A surface that mixes leucines and aromatic rings with charged side chains asks two things of a binder: cover the nonpolar groups, and give the neighbouring charges suitable partners. Here that surface belongs to a HIRAN protein from Thioalkalivibrio, and the binder is a helical miniprotein of 69 residues.

Target sequence: MEHDMSPKHTPSQALRIPTLAGYARRPRNRSGANGTYLQRLPLAGFEHHDARRLWPYLRTGQALLLSREFSNPVDPRAVRITWLGEHLGYLPRADNLLASDLLDHGAEIIARIHDLRESEDPWERITLNVYLTRSGRSSIPSLILMPSDARHL

Starting binder: PPLPKLSKKNARIFLEIYADYLDEDADSEADKAALAYIKEQIKAASGEDTESMSISELRDAIERLIAAQ

The two are predicted to dock like this:
């Protein structure tokens, strides 16, 4: 499980107040309650962050904020998952390219808890859906076609 | 173990995330659980009895906590 982030490794900068980018709580996204579905992923790092302590409060359908952790020394594409400002874990390292690229180009994305399961396997405990709520710069036709120097980062 | 104290960062996130959300009612189980967590955090941080607070009173309590930090 090398996918887990270094839970004790504090970034060199204090984390900024998380933006509301990607949080699709507001009714301006009328094509669906959550936006355009992108991925269904397990939460990574359950045992290393606050999800266990928060477990009694977690419910399916809850909105989760996704934010970039640029200073993560293990995963330069790390995407933090927070609930009400509390750190639950990360998107899986193997599957975070789309979300990290969208966030880096100003898109708004959100996650919602899809499934909660008591399991001995921490990877099975929280499953979330990721949605695109606003594509960011509307003049960028596809993030798949980003310039090679943007992909370098 | 006691709940961690509500930080200024988390208090602001609560206000920004729940400004429109709490105005629409906490009718779903997801919203009720989030509201319960917010009430417990305010109670732990301020000592106020939050059980009977209206949504407006909870916002005011959060704003007081932010201002006191």
């Amino acid at each position: 499980m090398e996918h887990d982030m270094s839970p004790k490794h504090t970034p060199s900068q204090a984390l900024r107040i998380p933006t509301l980018a990607g949080y699709a709580r507001r009714p301006r996204n009328r094509s669906g309650a959550n936006g355009t579905y992108l991925q269904r992923l397990p939460l990574a790092g359950f045992e290393h962050h606050d999800a266990r302590r928060l477990w009694p409060y977690l419910r399916t359908g809850q909105a989760l904020l996704l934010s970039r952790e640029f200073s993560n020394p293990v995963d330069p594409r790390a995407v933090r998952i927070t609930w009400l400002g509390e750190h639950l874990g990360y998107l899986p390292r193997a599957d975070n390219l789309l979300a990290s690229d969208l966030l880096d180009h100003g898109a708004e994305i959100i996650a919602r808890i899809h499934d909660l399961r008591e399991s001995e396997d921490p990877w099975e405990r929280i499953t979330l859906n990721v949605y695109l709520t606003r594509s960011g710069r509307s003049s960028i036709p596809s993030l798949i076609l980003m310039p090679s120097d943007a992909r370098h980062l | 173990p006691p709940l961690p104290k509500l930080s200024k960062k988390n208090a602001r996130i609560f206000l920004e995330i729940y400004a429109d959300y709490l105005d629409e009612d906490a009718d779903s189980e997801a919203d009720k659980a989030a509201l319960a967590y917010i009430k417990e955090q305010i109670k732990a941080a301020s000592g106020e009895d939050t059980e009977s607070m209206s949504i407006s009173e909870l916002r005011d309590a959060i704003e007081r906590l932010i201002a006191a930090q």

Every structure and every effect on binding described here comes from computation, not experiment.

At the start, binder helix 1 lies against target Tyr23, Leu84, Gly85 and Glu86, while helix 2 sets Tyr37 among target Leu54, Tyr57, Trp83 and Glu86. Each trial makes replacements in the incumbent, the best binder so far, and is judged against it.

## Trial 1

Problem: Binder Tyr21 has no lasting target contact, and Gln41 only grazes target Glu86. What do Y21H and Q41E do together?

Solution: The pair is predicted to be very harmful, and no reliable binding arrangement emerges. Repulsion between the new Glu41 and target Glu86 is plausible, but neither replacement is tested alone.

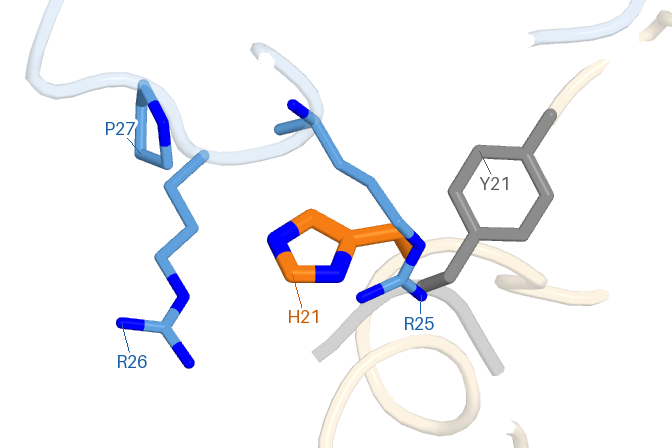
Y21H overlaid on the earlier pose near target Arg25, Arg26 and Pro27, with the old side chain gray, the new one orange and target residues blue. Throughout, dashed lines are the polar contacts of just the one model drawn; a bond that most other predictions lack is treated as absent in the text.

## Trial 2

Problem: Binder Ala30, in helix 2, rests against target Gln62 and hydrogen-bonds to it through the backbone. How does A30E fare?

Solution: It is predicted to be very harmful. The binder can no longer be placed with confidence, so contacts offer no explanation, though a negative charge may be unwelcome here.

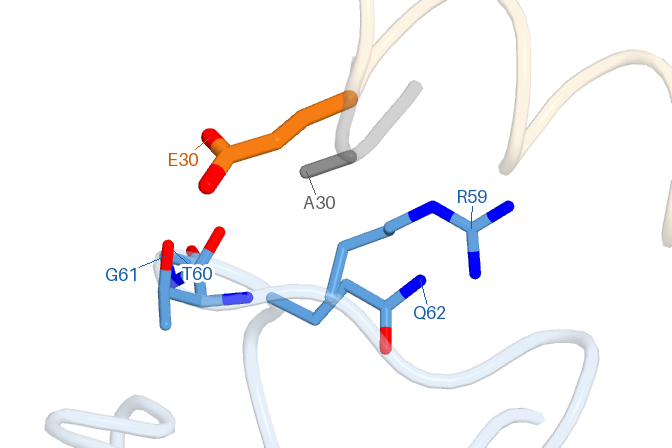
A30E overlaid on the earlier pose, beside target Arg59, Thr60, Gly61 and Gln62.

## Trial 3

Problem: In binder helix 1, Glu16 brushes target Leu20, while Tyr21 has no regular partner. What follows from E16D with Y21F?

Solution: The prediction is harmful, with no dependable pose. One replacement shortens an acid and the other removes a hydroxyl, and which matters remains unresolved.

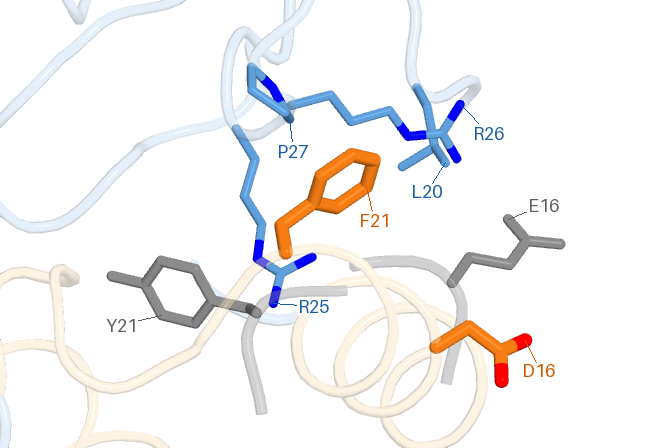
Y21F and E16D overlaid on the earlier pose, with target Leu20, Arg25, Arg26 and Pro27.

## Trial 4

Problem: Binder Lys9, in helix 1, makes no sustained contact. What is the effect of K9R?

Solution: This replacement is predicted to be harmless but no improvement, so the starting design stays. Arg9 keeps the charge and likewise finds no partner. Binder Tyr21 now meets target Arg26 and Pro27, without evident benefit.

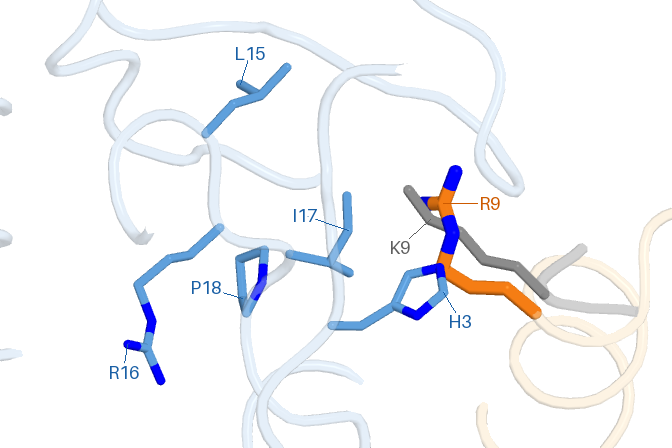
K9R with target His3, Leu15, Arg16, Ile17 and Pro18.

## Trial 5

Problem: Binder Phe14, in helix 1, lies against target Leu84. What does F14R do?

Solution: It is predicted to be very helpful, and the variant becomes the incumbent. Arg14 forms a salt bridge with target Glu86 and a hydrogen bond to the backbone of target Gly85. As the pose shifts, binder Tyr21 reaches target Leu84 and binder Ala36 reaches target Tyr57, while binder Asn10 leaves Gly85. Arginine probably suits this spot because its long side chain delivers both a positive charge and hydrogen-bond donors to an acidic edge of the nonpolar patch.

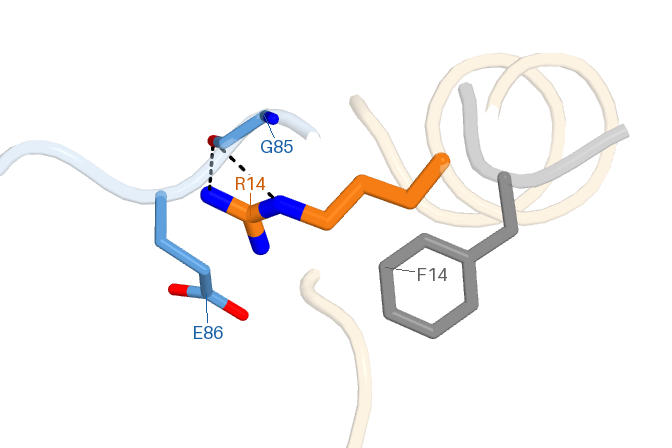
F14R beside target Gly85 and Glu86, with the old binder overlaid on the new pose.

## Trial 6

Problem: Binder Ala30 retains its backbone hydrogen bond to target Gln62, and binder Gln41 now has no stable contact. How do A30D and Q41K fare?

Solution: Together they are predicted to be harmful. In a shifted pose, Asp30 loses the hydrogen bond and Lys41 only skims target Glu86. An acid at position 30 is again a suspect, although the lysine could contribute.

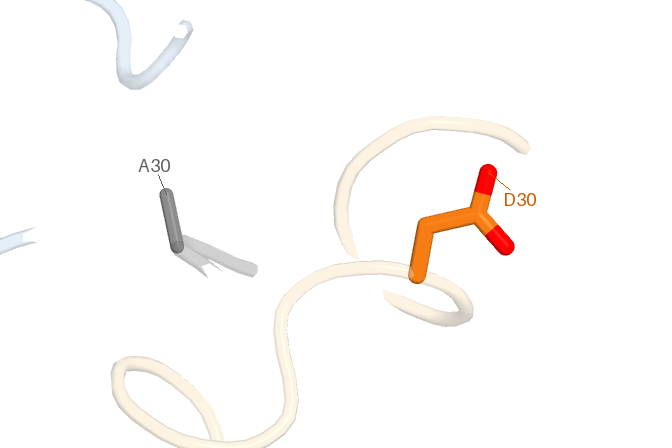
A30D, with the old binder overlaid on the new pose.

## Trial 7

Problem: Binder Ala34, in helix 2, lightly touches target Gln62, Trp83 and Leu84. What happens with A34L?

Solution: A very harmful effect is predicted. Leu34 contacts target Tyr23 and Leu84, but the binder sits in a different pose. The original arrangement probably has too little room for the larger side chain.

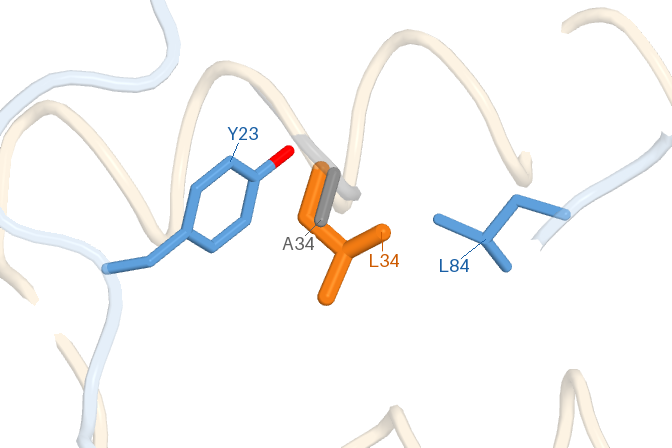
A34L near target Tyr23 and Leu84, with the old binder overlaid on the new pose.

## Trial 8

Problem: Binder Tyr18 in helix 1 grazes target Leu84, and binder Glu63 in helix 3 grazes target Leu15. What comes of Y18I with E63F?

Solution: This combination is predicted to be very harmful. The pose shifts, Ile18 still just reaches Leu84, and Phe63 has no steady partner. These small contact changes do not explain so large a loss.

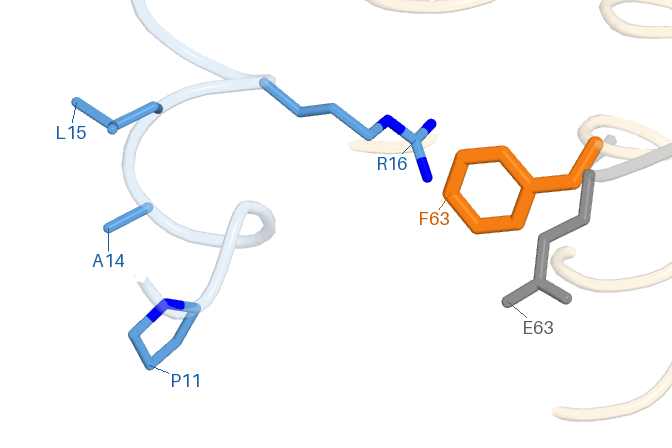
E63F with target Pro11, Ala14, Leu15 and Arg16.

## Trial 9

Problem: Binder Asp25 sits in a loop without lasting target contact. What does D25E change?

Solution: It is predicted to be harmless, and the incumbent stays. Glu25 is also unengaged, which may be why its extra length matters little. With a shift in pose, binder Glu24 meets target Arg25 and binder Glu16 leaves target Leu20.

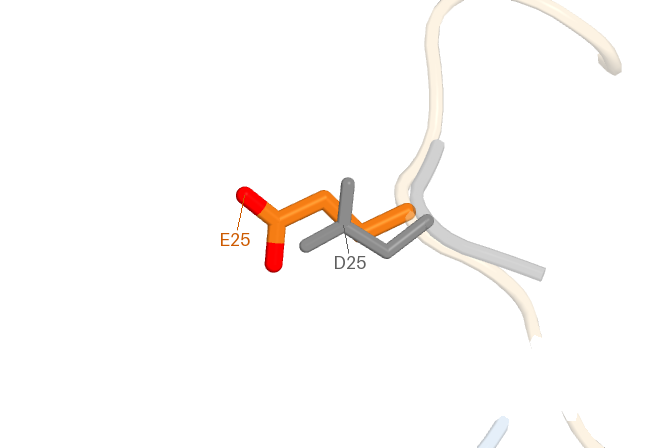
D25E, with the old binder overlaid on the new pose.

## Trial 10

Problem: Binder Ala30 holds target Gln62 through a backbone hydrogen bond. How does A30L compare?

Solution: The prediction is harmless, with no gain to carry forward. Leu30 rests on target Gly61 instead, and in the shifted pose binder Arg14 loses its hydrogen bond to target Gly85. Tolerance of leucine suggests that the trouble with acids here is charge more than size.

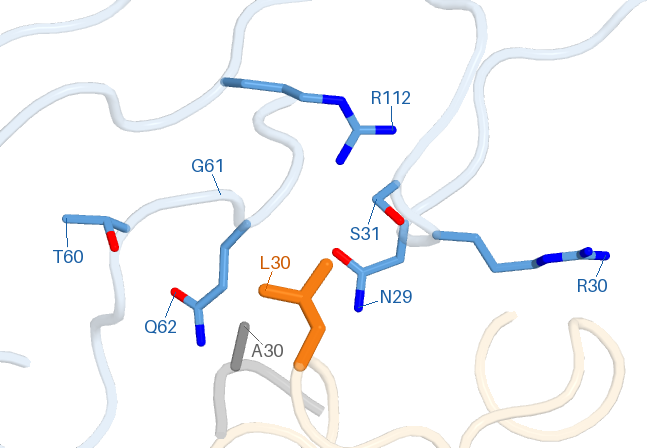
A30L with nearby target residues, including Thr60, Gly61 and Gln62.

## Trial 11

Problem: Binder Asn10, in helix 1, has no persistent contact in the incumbent. What does N10E do?

Solution: It is predicted to be harmful. Glu10 touches target Ser67, with the binder docked differently. One helical turn from Arg14, an added acid might compete for that arginine or repel target Glu86.

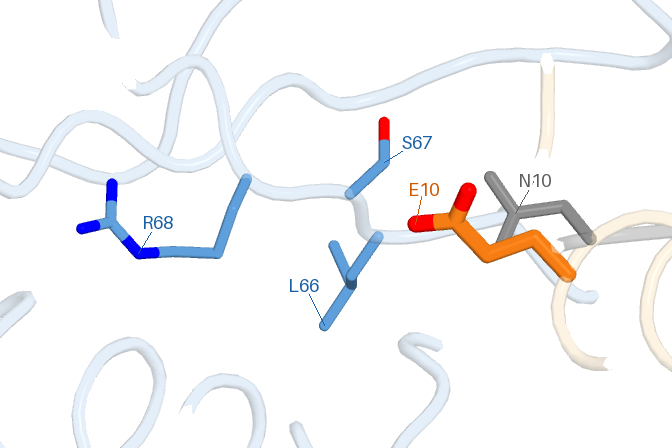
N10E near target Leu66, Ser67 and Arg68, with the old binder overlaid on the new pose.

## Trial 12

Problem: Binder Asp31, in helix 2, hydrogen-bonds to target Asn29. What follows from D31S?

Solution: The replacement is predicted to be harmless, though it is not kept. Ser31 makes no stable contact, and binder Glu16 parts from target Leu20. Both lost interactions appear dispensable, the hydrogen bond perhaps because water can satisfy the same groups.

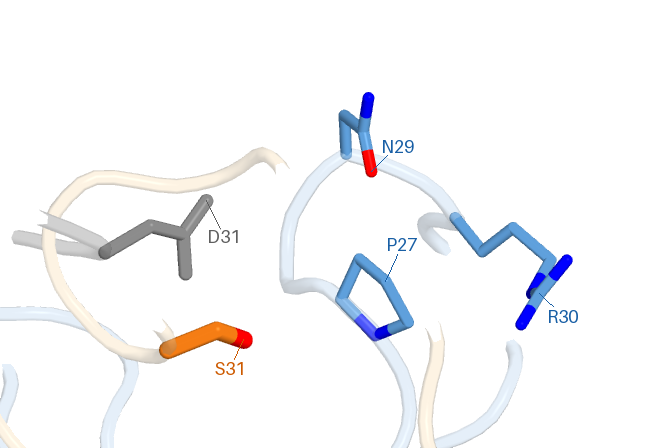
D31S with target Pro27, Asn29 and Arg30.

## Trial 13

Problem: Neither binder Ser28, in the loop before helix 2, nor the terminal Gln69 steadily touches the target. What do S28G and Q69L do?

Solution: The pair is predicted to be very helpful, and both join Arg14 in the incumbent. Neither new residue engages the target, but the pose shifts. Binder Arg14 now nestles against target Gly85 and Glu86, and binder Tyr37 gains a hydrogen bond to target Arg53, while binder Glu16 and Ala36 lose their packing. Glycine's backbone freedom may let the helices settle differently, but its contribution cannot be separated from that of Leu69.

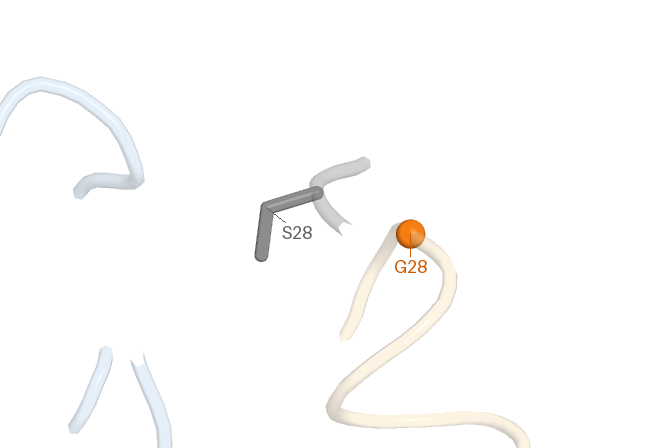
S28G, with no target residue close enough to be drawn.

## Trial 14

Problem: Binder Ile17 lies on target Leu84, and binder Ala34 skims target Gln62, Trp83 and Leu84. How do I17M and A34K fare?

Solution: They are predicted to be harmful. Met17 reaches target Tyr23, Leu84 and Gly85. Lys34 presses against the residues that alanine skimmed and hydrogen-bonds to the backbone of target Ala63. Yet the pose shifts, and binder Arg14 loses its packing against target Glu86. Bulk at position 34 may again disturb the fit, though methionine could share the blame.

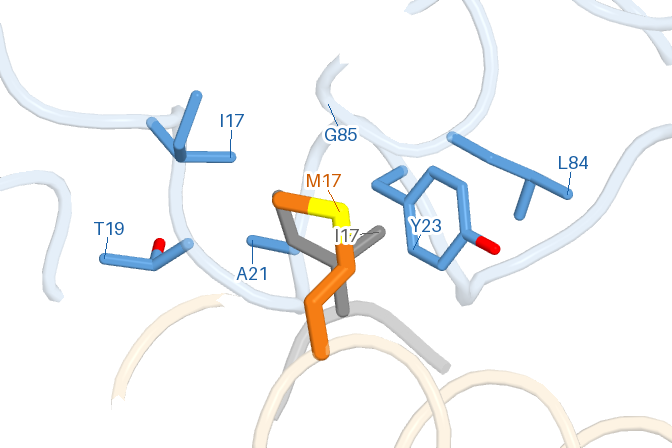
I17M with nearby target residues, including Tyr23, Leu84 and Gly85.

## Trial 15

Problem: Binder Arg14 lies against target Gly85 and Glu86, hydrogen-bonding to the first and forming a salt bridge with the second. What is the effect of R14S?

Solution: It is predicted to be very harmful. Ser14 keeps none of these contacts, and as the pose shifts, binder Tyr37 loses its hydrogen bond to target Arg53. Serine presumably lacks both the reach and the charge needed.

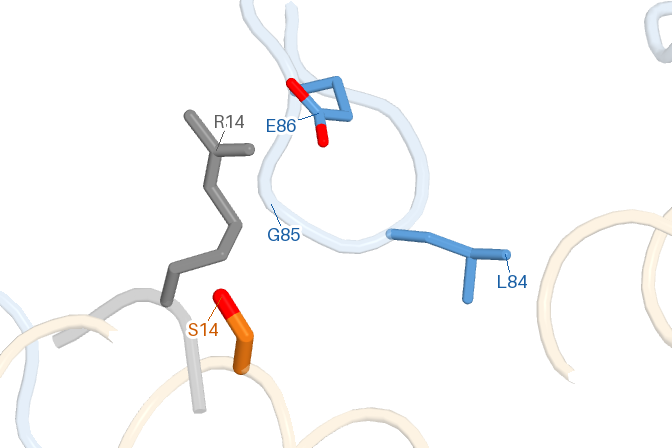
R14S beside target Leu84, Gly85 and Glu86.

## Trial 16

Problem: Binder Arg14 engages target Gly85 and Glu86, while binder Ala34 just reaches target Gln62, Trp83 and Leu84. What happens with R14P and A34V?

Solution: The prediction is very harmful, and no trustworthy pose remains. Proline cannot form the salt bridge and may distort helix 1, while branched valine may crowd the interface. Their shares are unknown.

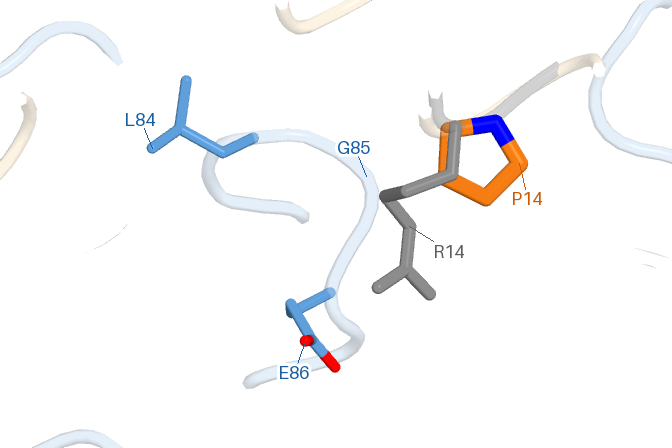
R14P overlaid on the earlier pose, beside target Leu84, Gly85 and Glu86.

## Trial 17

Problem: Binder Arg14 pairs with target Glu86. Binder Tyr37 hydrogen-bonds to target Arg53 and Glu86 and sits against target Leu54, Tyr57 and Trp83. What do R14Y and Y37W do?

Solution: These replacements are predicted to be very harmful, leaving the binder's placement uncertain. Tyrosine at 14 lacks the positive charge, and tryptophan at 37 is bulkier and has no hydroxyl. Altering both partners of Glu86 is a likely cause, though neither change is isolated.

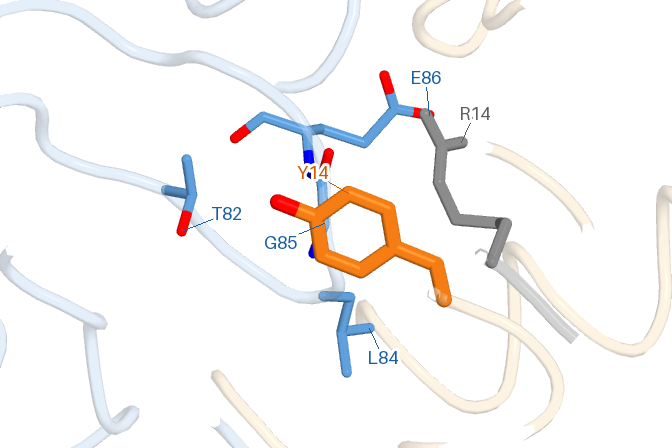
R14Y overlaid on the earlier pose, with target Thr82, Leu84, Gly85 and Glu86.

## What this target wants

The best design overall carries F14R, S28G and Q69L. It is predicted to bind far better than the starting design, with a confidently modelled interface.

Final binder: PPLPKLSKKNARIRLEIYADYLDEDADGEADKAALAYIKEQIKAASGEDTESMSISELRDAIERLIAAL

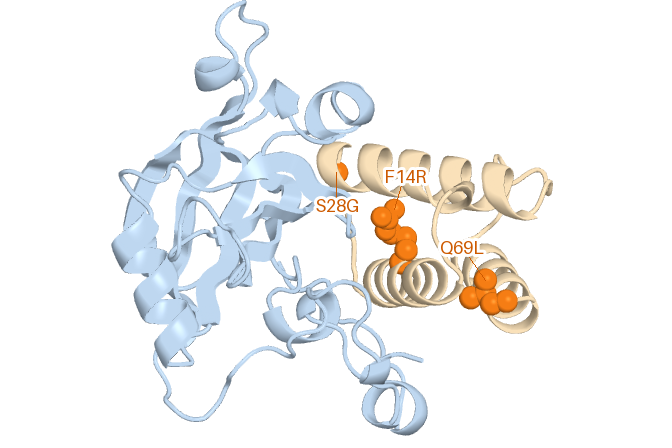
The final complex, with the target pale blue, the binder pale orange and the side chains that differ from the start as orange spheres.

The predictions favor a binder that meets target Glu86 from two helices. Arginine at binder position 14 supplies a salt bridge and does far better than phenylalanine or serine. Binder Tyr37, never replaced alone, offers a ring to target Leu54, Tyr57 and Trp83 and hydrogen bonds to target Arg53 and Glu86.

Around these two, the modelled interface relies on nonpolar packing: binder Ile17, Tyr21 and Ile38 cover target Leu84, and the small binder Ala33 fits against target Tyr57 and Arg59. Binder Gly28 and Leu69 are favored as a pair despite making no steady target contact.

The predictions also favor keeping alanine at binder position 34, an uncharged residue at 30 and no glutamate at 10. They argue against adding bulk merely to gain contacts, especially where it displaces the arginine and tyrosine that surround target Glu86.